Biochemist: The site poses an awkward problem. It is a greasy, mostly helical surface of leucines, alanines and two tryptophans, with arginines, aspartates, glutamines and a histidine scattered through it. A binder has to cover the grease without stranding the polar groups. The target is FliS, a flagellar export chaperone, here from Phycisphaerae; FliS proteins hold flagellin until it is exported. Its sequence, which may be one domain of the protein, and that of the starting design, a 91-residue minibinder, are:

Target: MLPNATTYRTTDVTTASPSQRRLMLLEGALTAAKSLRSAHAGRDFEAIAEHGSHCRSILIALMTELDASSDRRLADQLSSLHAWLWQQVASASAAEDLDDPITILTQQRDAWREAVELLRGATAGDSGPAGPVDVAG
Starting design: SESEFAEQIALFIDFLITAMYKFRYLRKKGGDDKQLKELLKMLEEIAKSAPPEFRPLIEEAIKIFKKYKDNPEEFEKEMEEILKKMLSLLQ

Modelled complex:
């Protein structure tokens, strides 16, 4: 039994950049939205409920991931638009109703992928192309 | 810093693409003029506080939204061009 657990590397697990967390959420929402569209196309009502609930939960997480350091006006307006996107997912009754949500999420994901790549190139602290290295600082 | 700049660009892209698709949705589904006016007001408020790098692109988007009733096919093409310009700020 290890005697010390209070200060261990929790900061490494929780130190993913805001951009990296948002990219992960967008990728998850996009995957869930595509699964939801497929579920509607197949009239699989159990999958519709599951993937719809999952997609909507991630959209809520995207709204709550906006923190105080963001432009507050932009954050408020973007949350309003994500609430509208949440409603589009919730009210979808056919596969084609998810075409616009999927396109929106795809382009949002692509933008955040570019932002993550730019941040890796712009920050001098990156340890190289092999990916992040856990450094006891 | 560069990290705030890249995140700001990506947030503006998220905002603009979602606003564009909501605008198109409201137009196609018979949404009332209030919701279209609210979206336009949103864009105008964001333009007032936008950093200098974004402001011209947001102002272009506002002009396109105001013209969409006259030429909806041109609206989609012009919005795609603005989004490409915003993405280029990330490169």
């Amino acid at each position: 039994m290890l005697p010390n657990a209070t200060t261990y590397r929790t900061t490494d697990v929780t130190t993913a950049s805001p951009s990296q967390r948002r990219l992960m959420l967008l990728e998850g929402a996009l995957t869930a939205a595509k699964s939801l569209r497929s579920a509607h196309a197949g009239r699989d009502f159990e999958a519709i409920a599951e993937h719809g609930s999952h997609c909507r939960s991630i959209l809520i997480a995207l709204m709550t991931e906006l923190d105080a350091s963001s432009d507050r006006r932009l954050a408020d307006q973007l949350s309003s638009l994500h609430a509208w996107l949440w409603q589009q997912v919730a009210s979808a009754s056919a596969a084609e109703d998810l075409d616009d949500p999927i396109t929106i999420l795809t382009q949002q994901r692509d933008a955040w992928r570019e932002a993550v790549e730019l941040l890796r190139g712009a920050t001098a602290g990156d340890s190289g192309p092999a990916g992040p290295v856990d450094v006891a600082g | 810093s560069e990290s705030e700049f890249a995140e700001q660009i990506a947030l503006f892209i998220d905002f603009l693409i979602t606003a564009m698709y909501k605008f198109r949705y409201l137009r196609k589904k018979g949404g009332d003029d209030k919701q279209l006016k609210e979206l336009l007001k949103m864009l105008e408020e964001i333009a007032k506080s936008a950093p200098p790098e974004f402001r011209p692109l947001i102002e272009e988007a506002i002009k396109i939204f105001k013209k969409y009733k006259d030429n909806p096919e041109e609206f989609e093409k012009e919005m795609e061009e603005i989004l490409k310009k915003m993405l280029s700020l990330l490169q």

Structures and binding changes alike are computed here, and no measurement has confirmed them. The starting design is the first template, and a candidate replaces it only by ranking better. The first candidate has two changes on the binder's helix 1: isoleucine 17 to valine and lysine 22 to glycine. How does it fare?

Structural biologist: It is predicted to destabilize the complex strongly, so the template stays. In the template, the binder's Ile17 packs against the target's Gln107, and its Lys22 lies along the target's Trp84. The new pose is too uncertain to read. Glycine has no side chain to cover Trp84, which may contribute, but the two changes aren't separated.

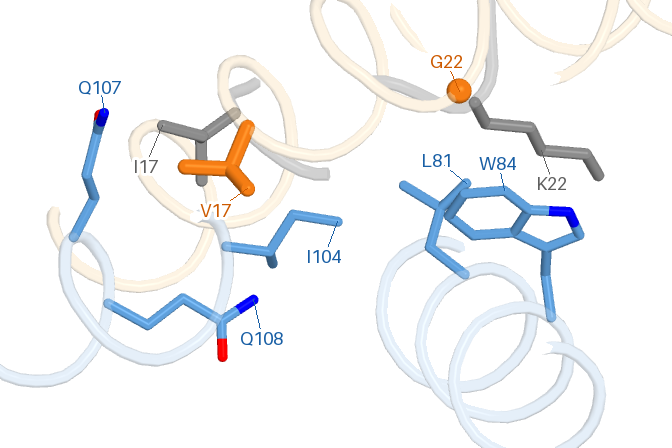
Isoleucine 17 to valine and lysine 22 to glycine, laid onto the earlier pose, with the old side chains gray, the new ones orange and target residues including Trp84 and Gln107 blue. Here and below, any dashes link polar atoms that lie close in one sampled model; a bond that most other predictions lack is treated as absent in the text.

Biochemist: Next, glutamate 7 to tyrosine on helix 1, with methionine 42 to leucine on helix 2.

Structural biologist: This candidate ranks far worse. The binder's Glu7 hydrogen-bonds to the target's Ser19 and packs on Ser19 and Trp112. Tyr7 keeps the packing and adds Pro18, but loses the hydrogen bond. Leu42 still meets the target's Gln77 but no longer Leu81. Perhaps the added ring doesn't repay the lost polar contact; the pairing leaves that open. The template is unchanged.

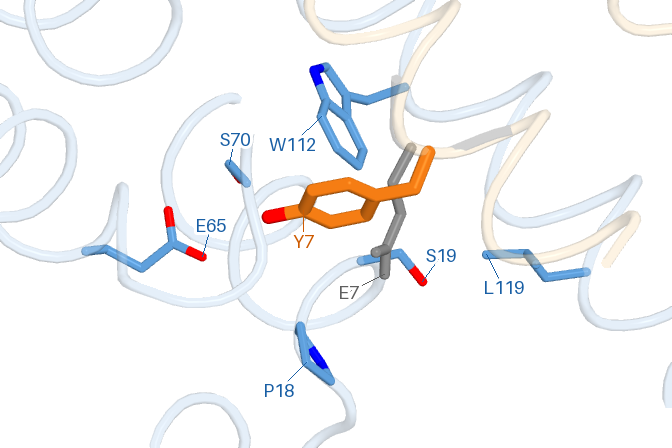
Glutamate 7 to tyrosine, with target residues including Pro18, Ser19 and Trp112.

Biochemist: The same position again, in a set of four: glutamate 7 to aspartate, isoleucine 17 to proline, leucine 39 to glutamine on helix 2, and leucine 83 to alanine on helix 4.

Structural biologist: The set is predicted to be strongly destabilizing, and the template holds. Asp7 keeps the negative charge on a shorter side chain. Leu39 and Leu83 make only marginal contact with the target's Leu81 and Gln107, so they have little to lose there. Proline within a helix is a likely culprit, since it disrupts helical hydrogen bonding, but no reliable pose exists to test that.

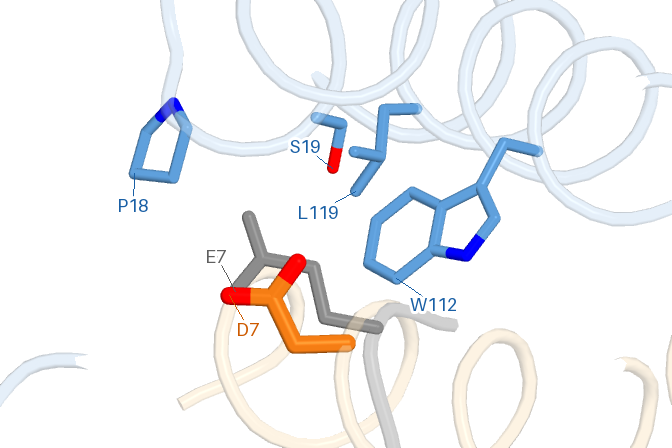
Glutamate 7 to aspartate, laid onto the earlier pose, with the target's Pro18, Ser19, Trp112 and Leu119.

Biochemist: What of glutamate 7 to asparagine, together with serine 49 to aspartate on helix 2?

Structural biologist: It ranks worse, though not drastically so. Asn7 retains the hydrogen bond to the target's Ser19 and the packing on Trp112, but no longer packs on Ser19. Asp49 even gains a salt bridge with the target's Arg73. The contacts alone don't explain the loss; removing the negative charge at position 7 may matter. We keep the same template.

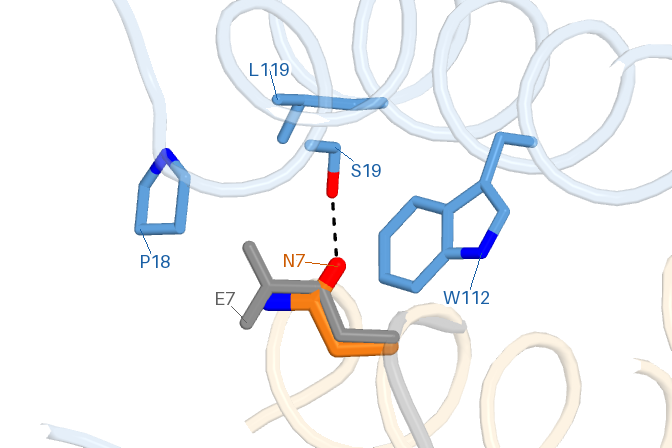
Glutamate 7 to asparagine, with the target's Pro18, Ser19, Trp112 and Leu119.

Biochemist: Now two aromatics on helix 1: glutamate 7 to phenylalanine and leucine 11 to phenylalanine.

Structural biologist: Another destabilizing prediction, of moderate size. Phe7 reaches the target's Ala115, Val116 and Leu119 as well as Ser19 and Trp112, and Phe11 adds Arg22 and Leu78 to Leu74 and Trp112. So contacts increase while the ranking falls. Phe7 can't replace glutamate's hydrogen bond to Ser19, which may be part of the cost. The template carries on as before.

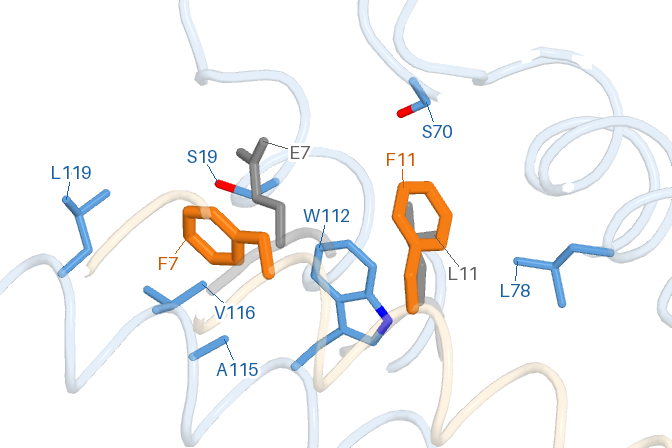
Leucine 11 and glutamate 7, both to phenylalanine, with target residues including Ser19, Leu78, Trp112 and Leu119.

Biochemist: Next are glutamine 8 to glutamate and tyrosine 25 to leucine, both on helix 1.

Structural biologist: That pair ranks far worse. Gln8 has no steady contact in the template, but Glu8 places a negative charge near the target's Asp71, where repulsion is plausible. Tyr25 packs on the target's Trp84 and Gln88; Leu25 keeps only Trp84. Either change could be responsible. The template stands.

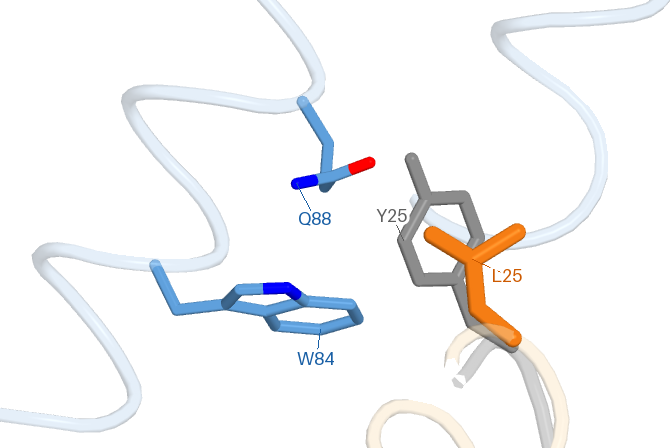
Tyrosine 25 to leucine, with the target's Trp84 and Gln88.

Biochemist: Then lysine 22 to valine, with leucine 90 to asparagine on helix 4.

Structural biologist: The prediction is strong destabilization. The binder's Leu90 sits against the target's Ala111, Glu114 and Ala115, while Lys22 covers Trp84. The model gives no dependable new contacts. Polar asparagine probably suits the alanines less well than leucine does, though Val22 may share the blame. The template is retained.

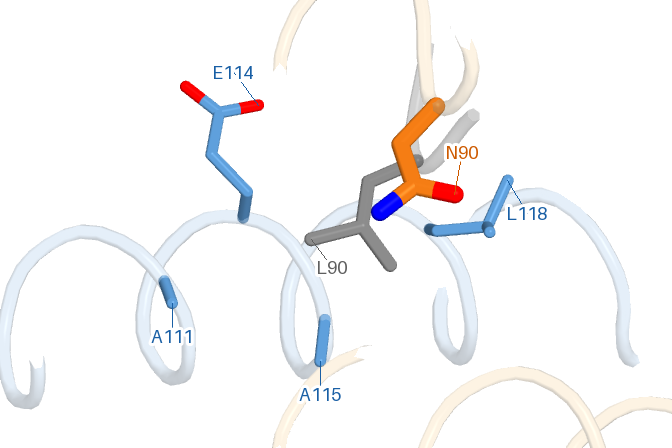
Leucine 90 to asparagine, laid onto the earlier pose, with the target's Ala111, Glu114, Ala115 and Leu118.

Biochemist: Four changes on helix 1 come next: glutamate 7 to methionine, lysine 22 to asparagine, arginine 24 to lysine, and tyrosine 25 to glutamate.

Structural biologist: This one also ranks far worse, leaving the template alone. At stake are the hydrogen bond from Glu7 to the target's Ser19, Lys22 and Tyr25 against its Trp84, and a salt bridge from Arg24 to its Asp100. Lys24 keeps its positive charge, but Glu25 trades an aromatic ring for a charge, a poor match for Trp84 by inference. The pose is unreliable, and no single change can be blamed.

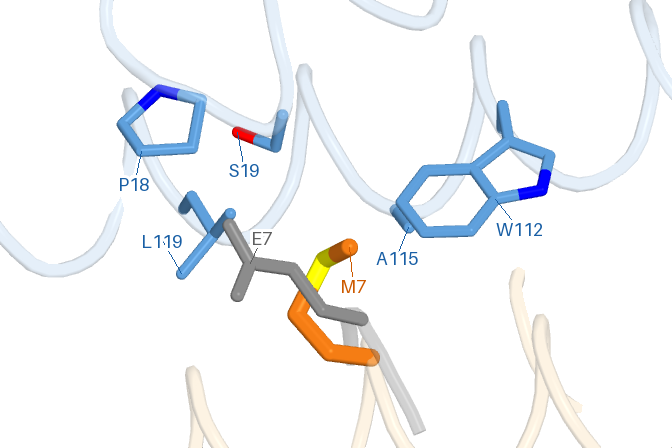
Glutamate 7 to methionine, with target residues including Ser19, Trp112 and Leu119.

Biochemist: How about aspartate 14 to glutamine and lysine 22 to asparagine on helix 1, leucine 39 to phenylalanine on helix 2, and leucine 90 to phenylalanine on helix 4?

Structural biologist: Strongly destabilizing, by prediction. The binder's Asp14 forms a salt bridge with the target's Arg22, hydrogen-bonds to Trp112, and packs on Leu78 and Gln108. Neutral glutamine can't maintain that salt bridge, a reasonable partial explanation, but three other changes accompany it and the pose is unclear. The template doesn't move.

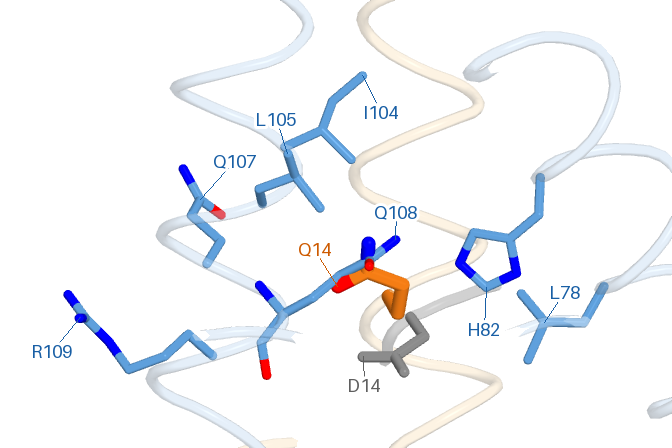
Aspartate 14 to glutamine, laid onto the earlier pose, with target residues including Leu78, His82 and Gln108.

Biochemist: Another four: tyrosine 21 to leucine on helix 1, leucine 39 to alanine and serine 49 to glycine on helix 2, and leucine 87 to valine on helix 4.

Structural biologist: The candidate ranks far worse. Tyr21 packs on the target's Asp100, Thr103 and Ile104, and Leu87 on its Ala111; Leu39 and Ser49 are peripheral. Leucine lacks tyrosine's polar hydroxyl and aromatic ring, which may hurt beside such mixed neighbors. With no trustworthy pose, that remains a guess. The template is still the starting design.

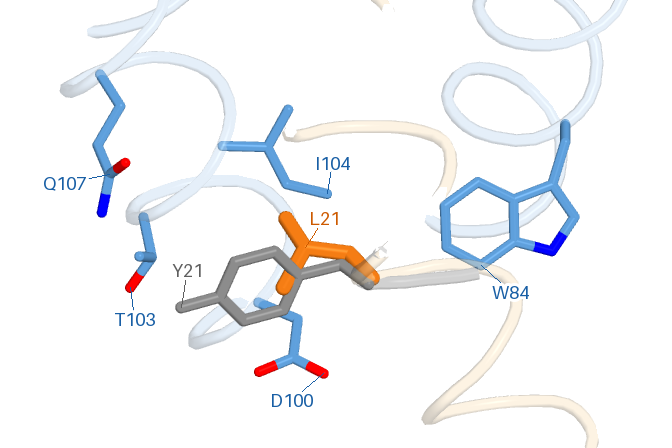
Tyrosine 21 to leucine, laid onto the earlier pose, with target residues including Asp100, Thr103 and Ile104.

Biochemist: Two small changes now: alanine 6 to valine on helix 1 and glutamate 45 to aspartate on helix 2.

Structural biologist: This candidate is predicted to stabilize the complex, and it becomes the new template. Ala6 packs on the target's Ala115 and Leu118; Val6 also covers Leu119. Glu45's hydrogen bond to the target's Gln77 gives way to one from the backbone of Asp45 to Arg73. Elsewhere, the binder's Gln8 gains a hydrogen bond to the target's Asp71. The larger nonpolar side chain at position 6 is a sensible explanation, though the two changes aren't isolated.

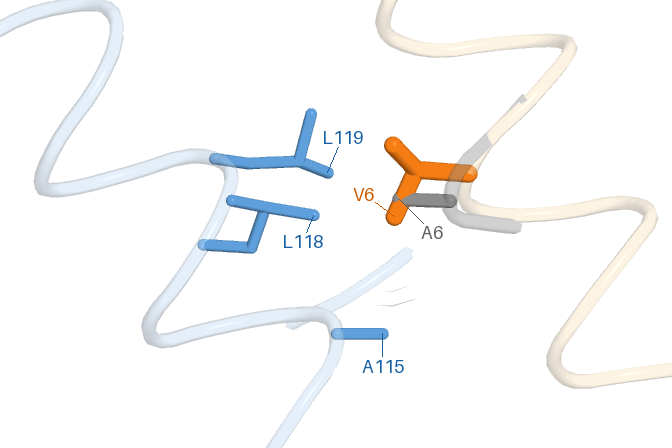
Alanine 6 to valine, with the target's Ala115, Leu118 and Leu119.

Biochemist: On that new template, take phenylalanine 15 to tyrosine on helix 1, aspartate 45 to glutamine and isoleucine 46 to tyrosine on helix 2, and glutamine 91 to arginine at the end of the chain.

Structural biologist: It ranks worse, so the template keeps Val6 and Asp45. Tyr15 holds the target's Leu74, Gln77 and Leu81 and adds Leu78. Tyr46, however, keeps only Leu74, where Ile46 also packs on Arg73 and Gln77. Gln45 loses the backbone hydrogen bond to Arg73, and position 91 stays marginal. The reduced contact on helix 2 may explain the drop, but the changes are entangled.

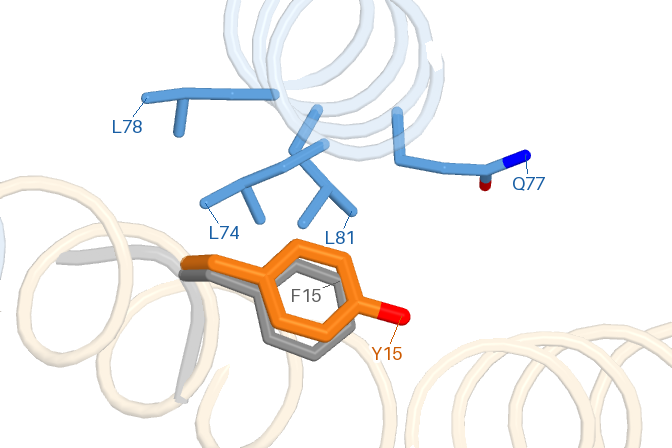
Phenylalanine 15 to tyrosine, with the target's Leu74, Gln77, Leu78 and Leu81.

Biochemist: Next, aspartate 14 to glutamate on helix 1 and methionine 42 to glutamate on helix 2.

Structural biologist: Predicted stability is about the same, so nothing is carried forward. Glu14 preserves the salt bridge with the target's Arg22 and the hydrogen bond to Trp112, and adds one to His82. Glu42 keeps Gln77 but gives up Leu81. The retained charge at position 14 fits the flat result, although opposing effects could be hidden in the pair.

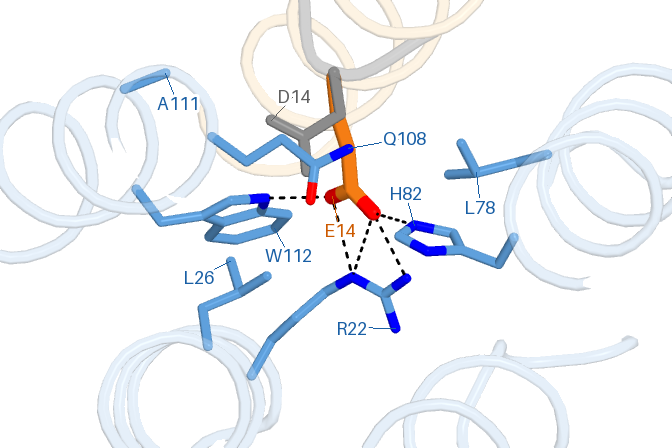
Aspartate 14 to glutamate, with target residues including Arg22, His82, Gln108 and Trp112.

Biochemist: Consider glutamine 8 to lysine and tyrosine 21 to alanine, both on helix 1.

Structural biologist: A large destabilization is predicted. Lys8 does form a salt bridge with the target's Asp71, yet Ala21 retains only Ile104, losing Asp100 and Thr103. The binder's Arg24 also loses its salt bridge with Asp100, while its Lys28 gains one. The small alanine probably leaves the area around Tyr21 underfilled, a loss the new charge pair doesn't offset. The template remains.

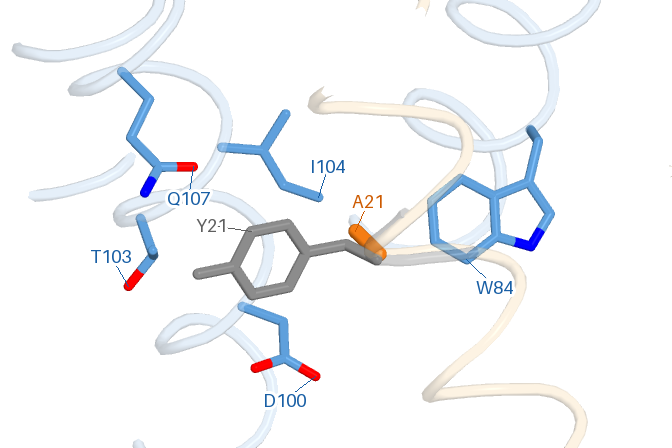
Tyrosine 21 to alanine, with target residues including Asp100, Thr103 and Ile104.

Biochemist: Then valine 6 to serine, alanine 10 to arginine and alanine 19 to phenylalanine on helix 1, plus leucine 90 to alanine on helix 4.

Structural biologist: Far worse again in the ranking. Ser6 loses steady contact with the target's Ala115, Leu118 and Leu119. Arg10 keeps Trp112 and gains Ala115, Phe19 remains marginal, and Ala90 gives up Glu114 for a slight touch on Leu118. Swapping nonpolar valine for small, polar serine on a greasy patch is a plausible cause, among four candidates for it. The template is untouched.

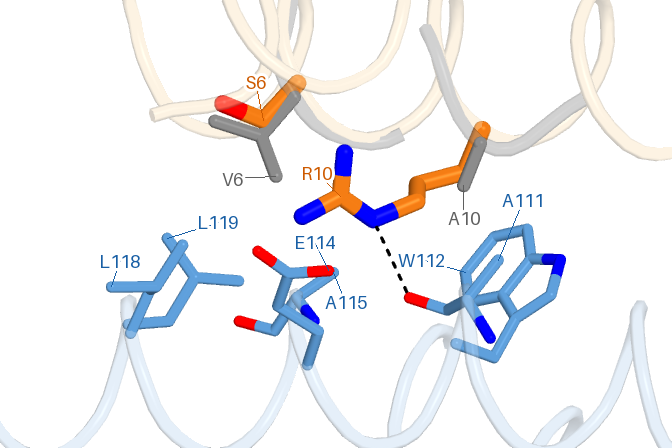
Alanine 10 to arginine and valine 6 to serine, with target residues including Trp112, Ala115, Leu118 and Leu119.

Biochemist: What about serine 3 to aspartate, tyrosine 21 to valine and lysine 22 to glutamine on helix 1, with aspartate 45 to methionine on helix 2?

Structural biologist: Strong destabilization is the prediction, and the template stays put. Ser3 packs on the target's Leu119, Tyr21 on Asp100, Thr103 and Ile104, and Lys22 on Trp84. The new contacts can't be read with confidence. Valine is much smaller than tyrosine, which may leave that patch less covered, but the set doesn't isolate it.

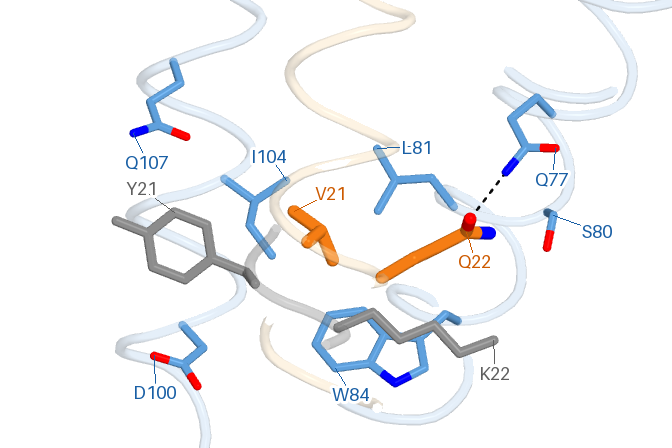
Tyrosine 21 to valine and lysine 22 to glutamine, with target residues including Trp84, Asp100 and Ile104.

Biochemist: Four more: serine 3 to glutamate and threonine 18 to leucine on helix 1, and isoleucine 82 to valine and leucine 87 to lysine on helix 4.

Structural biologist: This candidate ranks better and becomes the template, with all four changes. Thr18 packs on the target's Leu81, Trp84 and Ile104 and hydrogen-bonds to Gln108. Leu18 gives up Trp84 and that hydrogen bond, but covers Leu81, His82, Leu85 and Ile104. Glu3 still packs on Leu119, position 82 has no steady contact either way, and Lys87 loses Ala111. More nonpolar cover from Leu18 is the likeliest contributor, though not an isolated one.

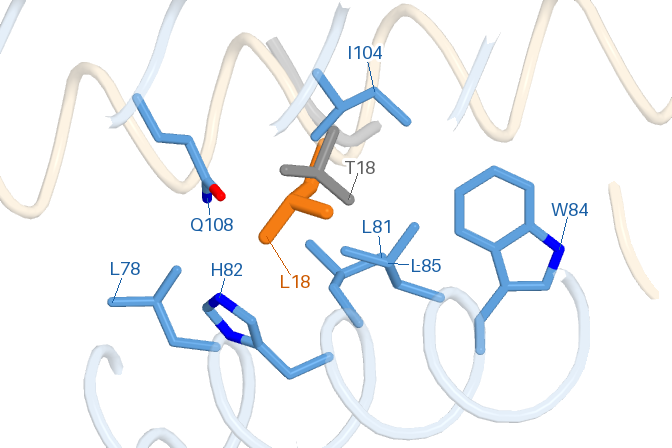
Threonine 18 to leucine, with target residues including Leu81, His82, Leu85 and Ile104.

Biochemist: With that template, try leucine 11 to tryptophan on helix 1, leucine 39 to phenylalanine and isoleucine 46 to valine on helix 2, and glutamine 91 to methionine at the chain end.

Structural biologist: It ranks worse, and the template is kept. Trp11 holds the target's Leu78 and Trp112 and adds Arg22 and Leu66. Val46 keeps Gln77 but loses Arg73 and Leu74, while positions 39 and 91 have no steady contact. The smaller side chain at 46 may cost more than the bulkier one at 11 brings, but that is only an inference.

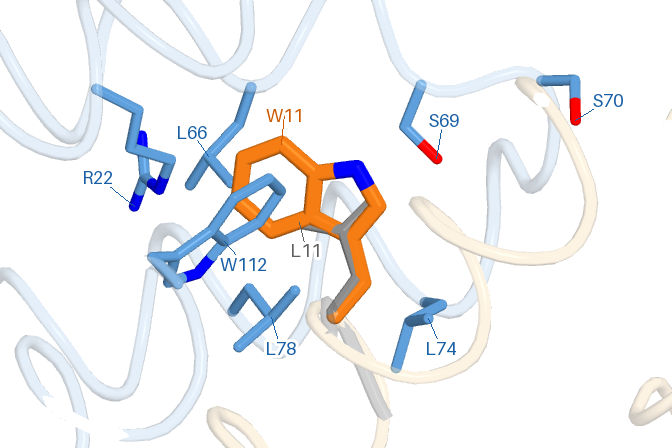
Leucine 11 to tryptophan, with target residues including Arg22, Leu66, Leu78 and Trp112.

Biochemist: And alanine 19 to methionine on helix 1, with glutamine 91 to isoleucine?

Structural biologist: The ranking is essentially level, so the template stays. Met19 grazes the target's Leu81 just as Ala19 does, and position 91 makes no steady contact before or after. Neither side chain has much interface to alter, which fits the result.

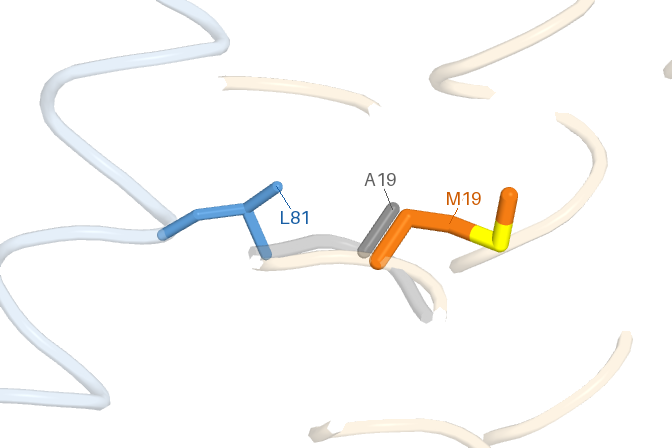
Alanine 19 to methionine, with the target's Leu81.

Biochemist: Which design comes out on top, then, and what does this target want?

Structural biologist: The best is the template carrying serine 3 to glutamate, alanine 6 to valine, threonine 18 to leucine, glutamate 45 to aspartate, isoleucine 82 to valine and leucine 87 to lysine. It is predicted to be far more stable in complex than the starting design.

Final design: SEEEFVEQIALFIDFLILAMYKFRYLRKKGGDDKQLKELLKMLEDIAKSAPPEFRPLIEEAIKIFKKYKDNPEEFEKEMEEVLKKMKSLLQ

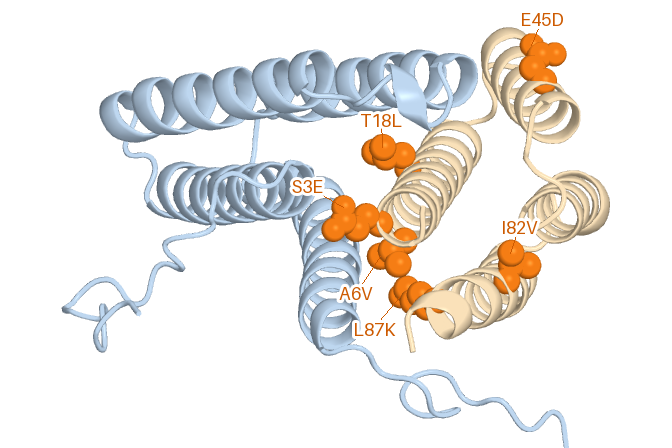
The whole final complex, with the target pale blue, the binder pale orange, and the side chains that differ from the start shown as orange spheres.

Structural biologist: The predictions favor a binder whose helix 1 carries most of the interface. Position 6 wants a nonpolar side chain against the target's Ala115, Leu118 and Leu119: valine appears in a better-ranked pair, serine in a far worse set. Leucine at 18 suits the patch around Leu81 and Ile104. Position 14 seems to need a negative charge facing Arg22, since glutamate is tolerated there while glutamine falls in a losing set.

Biochemist: And the positions where every change loses?

Structural biologist: Glu7, Lys22, Tyr21 and Tyr25 are best kept, as is Leu90 on helix 4. Every candidate altering them ranks worse, though always with companion changes, so their individual weights are unknown. Tyr21 covers Asp100, Thr103 and Ile104; Lys22 and Tyr25 cover Trp84. On helix 2, Ile46 also looks worth keeping against Arg73, Leu74 and Gln77. Leu87 appears dispensable, since lysine there sits in a better-ranked set.

Biochemist: What should a designer avoid?

Structural biologist: Polar replacements on the greasy patches, small side chains in place of Tyr21, and proline within helix 1 are all disfavored, the last from a single mixed set. Nor should contacts simply be counted: larger aromatics at 7 and 11 touch more of the target, yet their candidates rank worse. The predictions favor nonpolar cover where the target is greasy, with the charged and polar partners left in place.